Side-chain replacements in an antibody Fv against a putative Se/S carrier protein-like domain

An isoleucine in one strand of the target, a putative Se/S carrier protein-like domain-containing protein, offers a binder both a hydrophobic side chain and a backbone available for hydrogen bonding. The site also takes in a helix and a polar loop.

Target sequence: MKTYYVLFPNHMNAIRLKEILTRRNYRVTIVPTPRELSASCGISLLICEEDIDDIKAIIEKKRVETLGIASIEKATCPMKD

Starting Fv: VH: QVQLVQSGAEVKKPGSSVKVSCKASGGTVRDYEISWVRQAPGQGLEWMGWIRPIKGKTNYAQKFQGRVIITADESSNTAYMELNSLKSEDTAVYYCAKNLADIIWGISAPLPLILRIWGQGTMVTVSS VL: DIVLTQTPLSLPVSLGDQASISCRSSQSLLDSNGDTLLHWYLQKPGQSPKLLIYKVSNRESGVPDRFSGSGSGTDFTLKISRVEAEDLGVYFCSQSLSTDSATFGAGTKLELK

Modelled complex:
Amino acid sequence: MKTYYVLFPNHMNAIRLKEILTRRNYRVTIVPTPRELSASCGISLLICEEDIDDIKAIIEKKRVETLGIASIEKATCPMKD
Amino acid sequence: QVQLVQSGAEVKKPGSSVKVSCKASGGTVRDYEISWVRQAPGQGLEWMGWIRPIKGKTNYAQKFQGRVIITADESSNTAYMELNSLKSEDTAVYYCAKNLADIIWGISAPLPLILRIWGQGTMVTVSS
Amino acid sequence: DIVLTQTPLSLPVSLGDQASISCRSSQSLLDSNGDTLLHWYLQKPGQSPKLLIYKVSNRESGVPDRFSGSGSGTDFTLKISRVEAEDLGVYFCSQSLSTDSATFGAGTKLELK
Repeated sequence: MKTYYVLFPNHMNAIRLKEILTRRNYRVTIVPTPRELSASCGISLLICEEDIDDIKAIIEKKRVETLGIASIEKATCPMKD
Repeated sequence: QVQLVQSGAEVKKPGSSVKVSCKASGGTVRDYEISWVRQAPGQGLEWMGWIRPIKGKTNYAQKFQGRVIITADESSNTAYMELNSLKSEDTAVYYCAKNLADIIWGISAPLPLILRIWGQGTMVTVSS
Repeated sequence: DIVLTQTPLSLPVSLGDQASISCRSSQSLLDSNGDTLLHWYLQKPGQSPKLLIYKVSNRESGVPDRFSGSGSGTDFTLKISRVEAEDLGVYFCSQSLSTDSATFGAGTKLELK
């Protein structure tokens, strides 16, 4: 199971994108940047796979500064559902 | 689960070239950062370079700059490492290895070089 | 240039022993993001290397908790609390701060007495 993160150079851009996406009713969560990844600000946005194309378009249109979108495999912790 | 399967052993003459393949399964090579690492017999590990196919970006260790070419072919889901002007000291096992994180979008994603998935290795012997 | 120095180069043990392997970097491995980019790999005889620990102390999935990593700045240690037969092999430390330098230490062979 892959999890998807938007990475940021600073907290301001993370908060800004969170606000934009929340207003548009996307499911997004501010999370600590996973240990498998690296980012300047230490926080990231957890996003849904199905929303990636929409979120990419919004990032470009609204000129939100990001470091891109990365994913990691959750091999050690089974999904809790 | 992601797996990396490499091409078979090769015997080469000095001055020739070798091209080793690394076929991915369980995912798409386009999203991977694939490194190549070699190990001479009885010796340690030596990083050669990586490729991020999504934008065709490569990074080569200075020792191999000008001799190594790392490529990827999305249609065959395979990464390649070509080493030119072979010398006897290039005799080694060559590994491909995948970073623990995938790059979905963006070429500036800051990924630390942490190699989670390794191929089985390819022995390249350079002798006259 | 970053130089990684592992000690000892060979570590003979009995099963059940505690083992401690040192990796020293010629310069700090702390990056501008506050991450310390020091990792540990195990290569068992006849196998490919396997990731054990990343960023000093984070155990990879499936790595038993008898493995622990510690250190900061330039001095790092991998500890195995109770050595088992499947732990035998060569341990490499690795840095990912600079590709202009050696990315791996020379290795420490953990072997039976």

Residues marked heavy or light belong to the antibody, and all others to the target. Numbering is sequential along each chain rather than by an antibody scheme. All structures are predicted, and the effect of each replacement is inferred from computation, not measured.

At the start, heavy Ile104 and heavy Trp105 in CDR-H3 meet that isoleucine, Ile69, while the light chain faces the loop from Arg35 to Ala39. Each round modifies the template, the best design so far, and is compared with it.

Round 1. Light asparagine 33, in CDR-L1, is changed to aspartate. The asparagine hydrogen bonds to Ser38 and rests against Ala39. The replacement is predicted to destabilize the complex severely and is dropped. No reliable binding arrangement emerges, so new contacts cannot be assigned. Aspartate keeps the shape but lacks the amide donor, and its charge may be unfavorable near light Asp35.

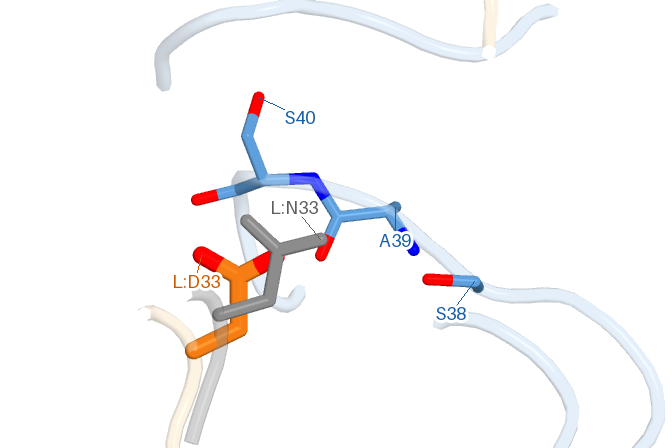
Light asparagine 33 to aspartate beside Ser38, Ala39 and Ser40, with the old side chain gray, the new one orange and target residues blue. Each close-up shows one of several predicted models, with close polar atoms joined by dashes; the text counts only contacts that most of the models share.

Round 2. Heavy isoleucine 107, a CDR-H3 residue without a persistent target contact, is changed to leucine. Predicted binding is improved, and leucine enters the template. It lies against Leu7 and Gly68, although light Asn33 loses touch with Ala39. The two side chains are equal in size, so moving the branch away from the backbone probably gives a better fit to this nonpolar patch.

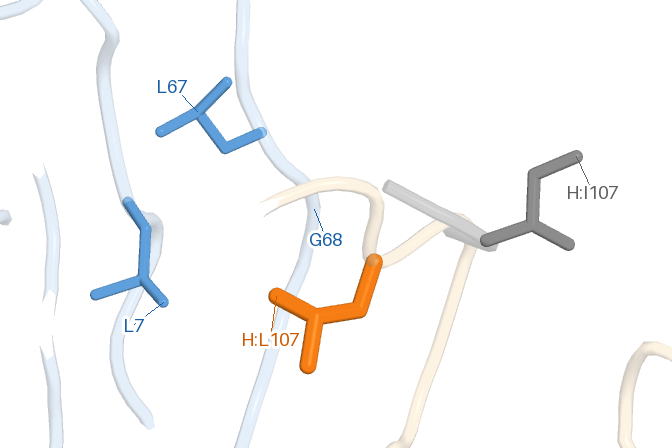
Heavy isoleucine 107 to leucine, with target Leu7, Leu67 and Gly68.

Round 3. Heavy leucine 100, which sits against Glu36 from the base of CDR-H3, is changed to tyrosine. The result is a predicted loss, and leucine stays. Tyrosine contacts the same glutamate, so the contacts do not explain the difference. The larger ring may be harder to accommodate.

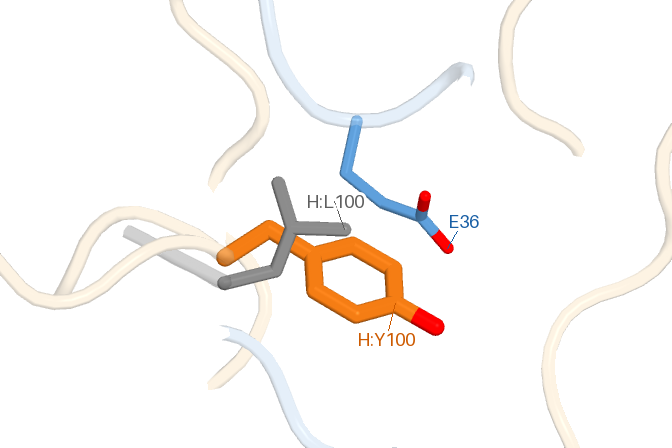
Heavy leucine 100 to tyrosine, with target Glu36.

Round 4. Three heavy replacements are combined: leucine 100 to phenylalanine, tryptophan 105 to arginine and serine 108 to valine. The leucine touches Glu36, and the serine shares a backbone hydrogen bond with Leu67. The tryptophan covers Lys56, Ile59 and Glu60 on the helix, and both packs and pairs backbones with Ile69. The set is predicted to be highly damaging and is discarded. The Fv can no longer be placed with confidence. Exchanging a broad aromatic face for a positive charge near Lys56 is a plausible cause, but the individual effects cannot be separated.

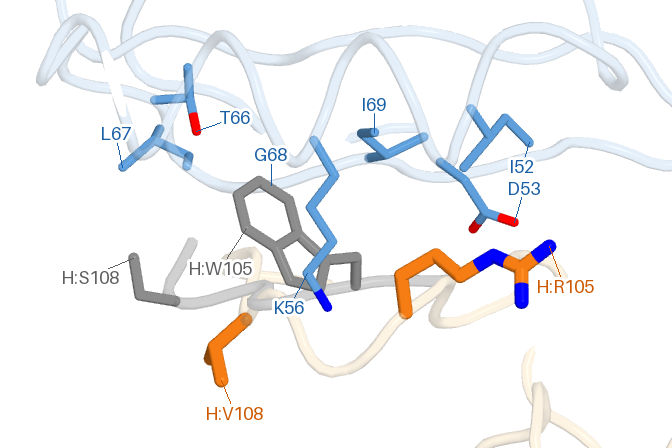
Heavy tryptophan 105 to arginine and heavy serine 108 to valine, with target residues including Lys56, Leu67 and Ile69.

Round 5. Heavy proline 112, in CDR-H3 against Leu37 and Ser38, is changed to tyrosine. This is predicted to stabilize the complex and is carried forward. Tyrosine preserves both contacts and adds a hydrogen bond to Ser38. A ring bearing a hydroxyl seems well suited to this partly nonpolar, partly polar stretch of loop.

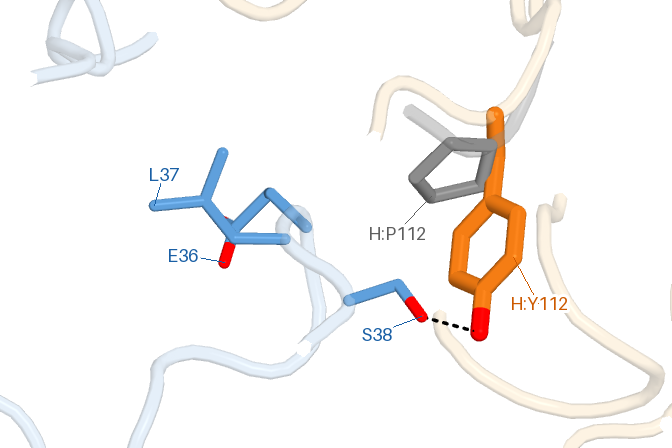
Heavy proline 112 to tyrosine, with target Glu36, Leu37 and Ser38.

Round 6. The replacements are heavy isoleucine 104 to tryptophan, heavy tyrosine 112 to glutamine and light tyrosine 54 to isoleucine. Heavy Ile104 nestles among Tyr4, Ile52, Ile69, Ala70 and Ser71, and heavy Tyr112 meets Leu37 and Ser38. Light Tyr54, a framework residue, lies along Arg35 and Glu36 and hydrogen bonds to the latter. Predicted binding is greatly reduced, so the template stands. With no dependable model of the complex, the cause is uncertain. Tryptophan may overfill the isoleucine's space, and losing both tyrosine rings could loosen packing on the loop.

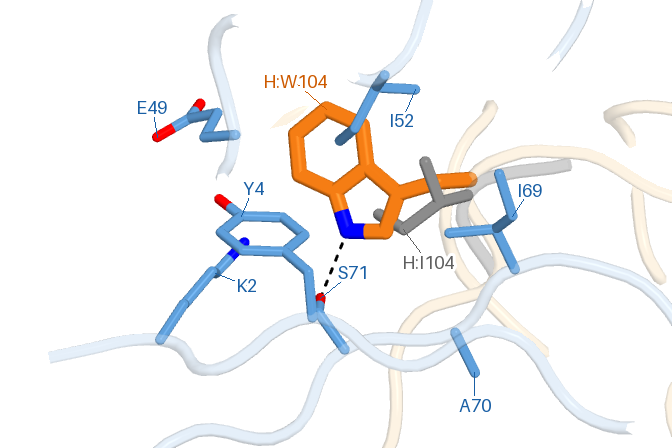
Heavy isoleucine 104 to tryptophan, with target residues including Tyr4, Ile52 and Ile69.

Round 7. Heavy arginine 116, which hydrogen bonds to the Glu73 backbone from the end of CDR-H3, is changed to aspartate. The replacement is predicted to be damaging and is not kept. Aspartate makes no lasting target contact, although light Tyr54 gains a hydrogen bond to Arg35. A short carboxylate cannot donate to a backbone carbonyl and may be repelled by nearby target glutamates.

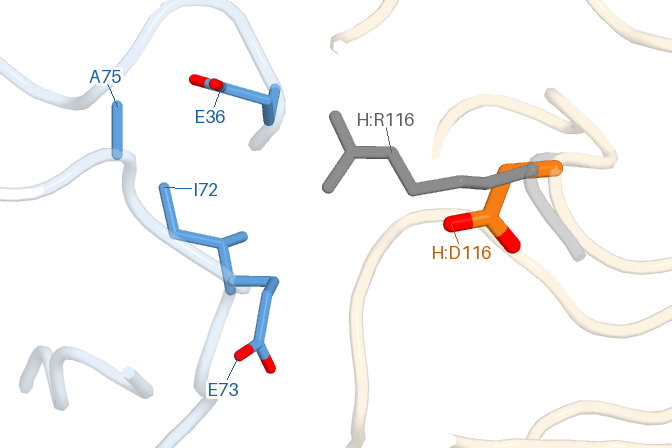
Heavy arginine 116 to aspartate, with target Glu36, Ile72, Glu73 and Ala75.

Round 8. Adjacent heavy residues change together: isoleucine 104 to valine, tryptophan 105 to leucine and glycine 106 to histidine. The first two hold Ile69 and its surroundings, whereas the glycine only grazes Gly68. A large predicted loss follows, and none is retained. The backbone bonds to Ile69 survive, but valine gives up Ala70 and Ser71, and leucine gives up Ile59 and Glu60. Histidine merely brushes Leu67 and Gly68, while heavy Leu107 picks up Ala70. The pattern suggests that backbone pairing needs full side-chain packing around it, though histidine may share the blame.

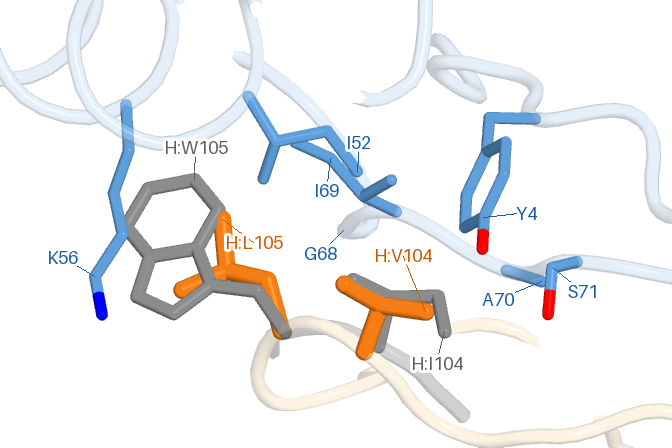
Heavy isoleucine 104 to valine and heavy tryptophan 105 to leucine, with target residues including Tyr4, Ile52, Lys56 and Ile69.

Round 9. The heavy chain takes alanine 109 to glycine, tyrosine 112 to proline and arginine 116 to aspartate. The alanine touches Leu67, the tyrosine Leu37 and Ser38, and the arginine the Glu73 backbone. Together they are predicted to destabilize the complex strongly, and the template is kept. No trustworthy placement results. Proline and aspartate each compare unfavorably on their own in rounds 5 and 7, so their costs probably accumulate. The glycine's share is unknown.

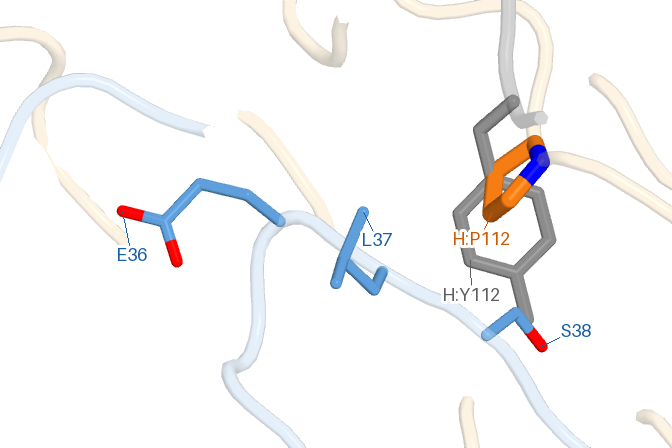
Heavy tyrosine 112 to proline, with target Glu36, Leu37 and Ser38.

Round 10. Heavy serine 108, which in this template only skims Thr66 and Leu67, is changed to glycine. Predicted binding is essentially unchanged, and serine remains. Glycine stays in marginal contact with Leu67, suggesting that the serine side chain contributes little.

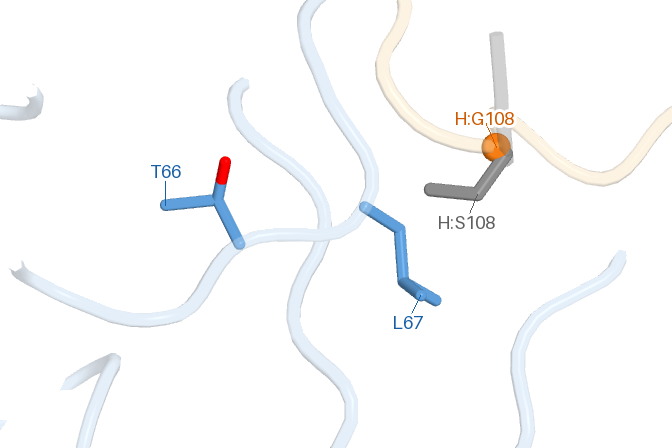
Heavy serine 108 to glycine, with target Thr66 and Leu67.

Round 11. The replacements, all heavy, are glutamate 33 to valine, glycine 106 to aspartate and alanine 109 to isoleucine. The glutamate, in CDR-H1, has no stable target contact, the glycine grazes Gly68, and the alanine rests on Leu67. The combination is predicted to be advantageous, and all three join the template. Isoleucine spans Leu7, Leu67 and Gly68 and forms a backbone hydrogen bond with Leu67. Heavy Leu107 also gains packing and a backbone bond with Leu67, and light Lys55 recovers a bond to the Leu37 backbone lost in round 5. Valine finds no consistent partner, and aspartate scarcely reaches Leu67. Fuller coverage of the nonpolar patch is a likely explanation, but no single replacement can be credited.

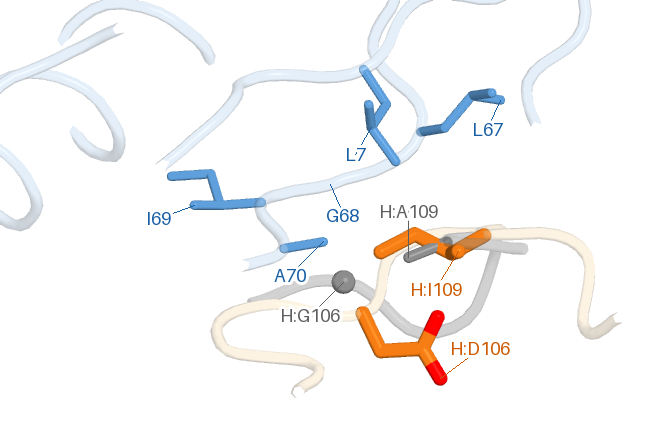
Heavy alanine 109 to isoleucine and heavy glycine 106 to aspartate, with target residues including Leu7, Leu67 and Gly68.

Round 12. Light tyrosine 54, lying against Arg35 and Glu36, is changed to arginine. Predicted binding is reduced, so tyrosine is retained. Arginine forms a salt bridge with Glu36, while light Lys55 settles against Arg35 and releases the Leu37 backbone. The new ion pair apparently does not repay the lost ring packing, perhaps because it brings a positive charge close to Arg35.

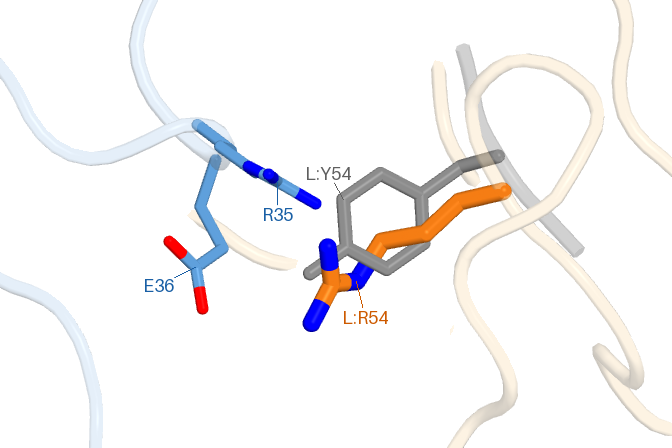
Light tyrosine 54 to arginine, with target Arg35 and Glu36.

Round 13. Light lysine 55, in CDR-L2, is changed to aspartate. The lysine hydrogen bonds to the backbone of Arg35 and Leu37. This brings a predicted loss and is not adopted. Aspartate hardly reaches Arg35, and light Tyr54 and light Asn58 both lose their hold on that residue. Although an acid might seem a natural partner for arginine, the loop appears to prefer a long donor that reaches its carbonyls.

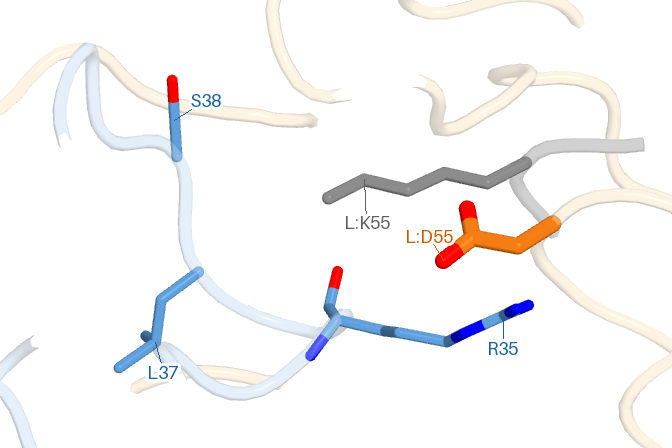
Light lysine 55 to aspartate, with target Arg35, Leu37 and Ser38.

Round 14. Heavy proline 110, which leans on Ser38 from CDR-H3, is changed to glycine. The replacement is predicted to be severely damaging, and proline stays. Glycine keeps only a faint contact with Ser38, the Fv shifts on the target, and heavy Leu107 and heavy Ile109 lose their backbone bonds to Leu67. The rigid proline ring probably holds CDR-H3 in a shape that can pair with the target strand.

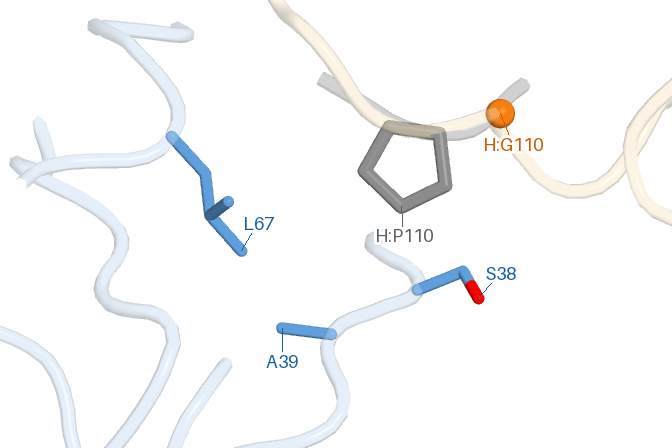
Heavy proline 110 to glycine, with target Ser38, Ala39 and Leu67.

Round 15. Heavy serine 108 to asparagine is combined with heavy isoleucine 109 to alanine and light asparagine 33 to leucine. The serine now pairs backbones with Leu67, the isoleucine covers Leu7, Leu67 and Gly68, and light Asn33 touches Ala39 and Ser40. The set is predicted to destabilize the complex and is dropped. Alanine holds Leu67 but misses Leu7 and Gly68, heavy Asn108 only brushes Leu67, and light Leu33 keeps just Ala39. Elsewhere, heavy Pro110 gains Ala39, while heavy Ile104 loses Ala70 and light Lys55 loses Leu37. Thinner nonpolar coverage would agree with round 11, though again the effect is not isolated.

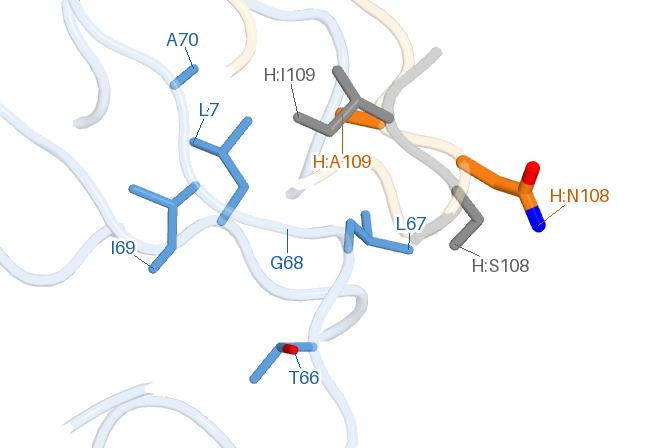
Heavy isoleucine 109 to alanine and heavy serine 108 to asparagine, with target residues including Leu7, Thr66, Leu67 and Gly68.

Round 16. The replacements are heavy tyrosine 112 to phenylalanine, light lysine 55 to glutamate and light asparagine 58 to glutamine. The tyrosine rests on Ser38, the lysine bonds to the Arg35 and Leu37 backbone, and the asparagine, in CDR-L2, packs and hydrogen bonds with Arg35. Predicted binding is reduced, leaving the template in place. Phenylalanine touches Leu37 and Ser38, and glutamine meets Arg35 without the hydrogen bond. Light Glu55 engages Arg35 through packing, a backbone hydrogen bond and a salt bridge, and light Asp35 also bridges to it. Light Tyr54 leaves Arg35 and bonds to Glu36. The new ion pairs may be worth less than the network they displace, but any of the three replacements could contribute.

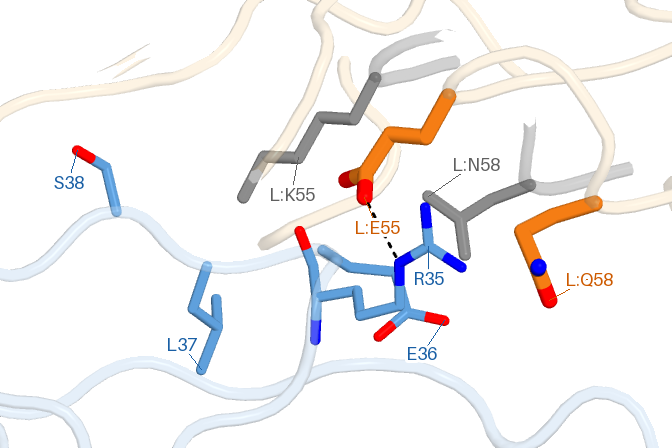
Light lysine 55 to glutamate and light asparagine 58 to glutamine, with target Arg35, Glu36, Leu37 and Ser38.

The best design is the template from round 11, with a confidently modelled interface and a large predicted gain over the start. Its replacements are all heavy: glutamate 33 to valine, glycine 106 to aspartate, isoleucine 107 to leucine, alanine 109 to isoleucine and proline 112 to tyrosine.

Final Fv: VH: QVQLVQSGAEVKKPGSSVKVSCKASGGTVRDYVISWVRQAPGQGLEWMGWIRPIKGKTNYAQKFQGRVIITADESSNTAYMELNSLKSEDTAVYYCAKNLADIIWDLSIPLYLILRIWGQGTMVTVSS VL: DIVLTQTPLSLPVSLGDQASISCRSSQSLLDSNGDTLLHWYLQKPGQSPKLLIYKVSNRESGVPDRFSGSGSGTDFTLKISRVEAEDLGVYFCSQSLSTDSATFGAGTKLELK

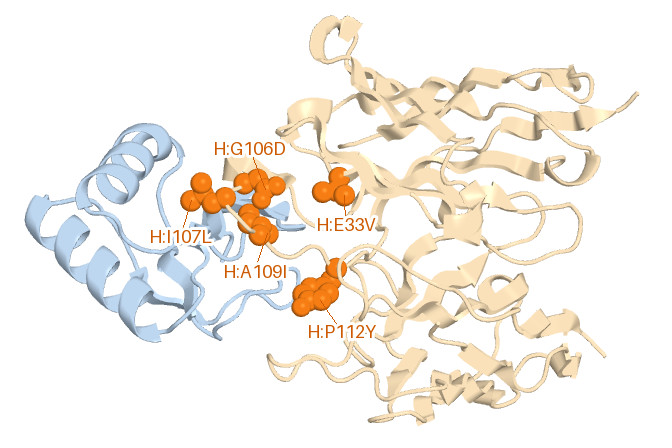
The final complex, with the target pale blue, the Fv pale orange and side chains that differ from the start as orange spheres.

The predictions favor a CDR-H3 that pairs its backbone with Leu67, Ile69 and Ser71 and covers the adjoining surface with well-fitted hydrophobic side chains. Heavy Ile104 and heavy Trp105 form the core, beside a salt bridge from heavy Asp102 to Lys2. Branched aliphatic residues, leucine at heavy 107 and probably isoleucine at heavy 109, suit the patch around Leu7 and Gly68. Also favored are a rigid proline at heavy 110, tyrosine at heavy 112, leucine over tyrosine at heavy 100 and arginine over aspartate at heavy 116, whereas heavy 108 tolerates losing its side chain. At the polar loop, the predictions prefer a ring at light 54, a long donor at light 55 and a neutral amide at light 33. They disfavor acids at light 33 and 55, glycine at heavy 110, and salt bridges gained at the expense of existing packing and hydrogen bonds. Resizing heavy 104 or 105 also appears unfavorable, although that evidence comes only from combined replacements.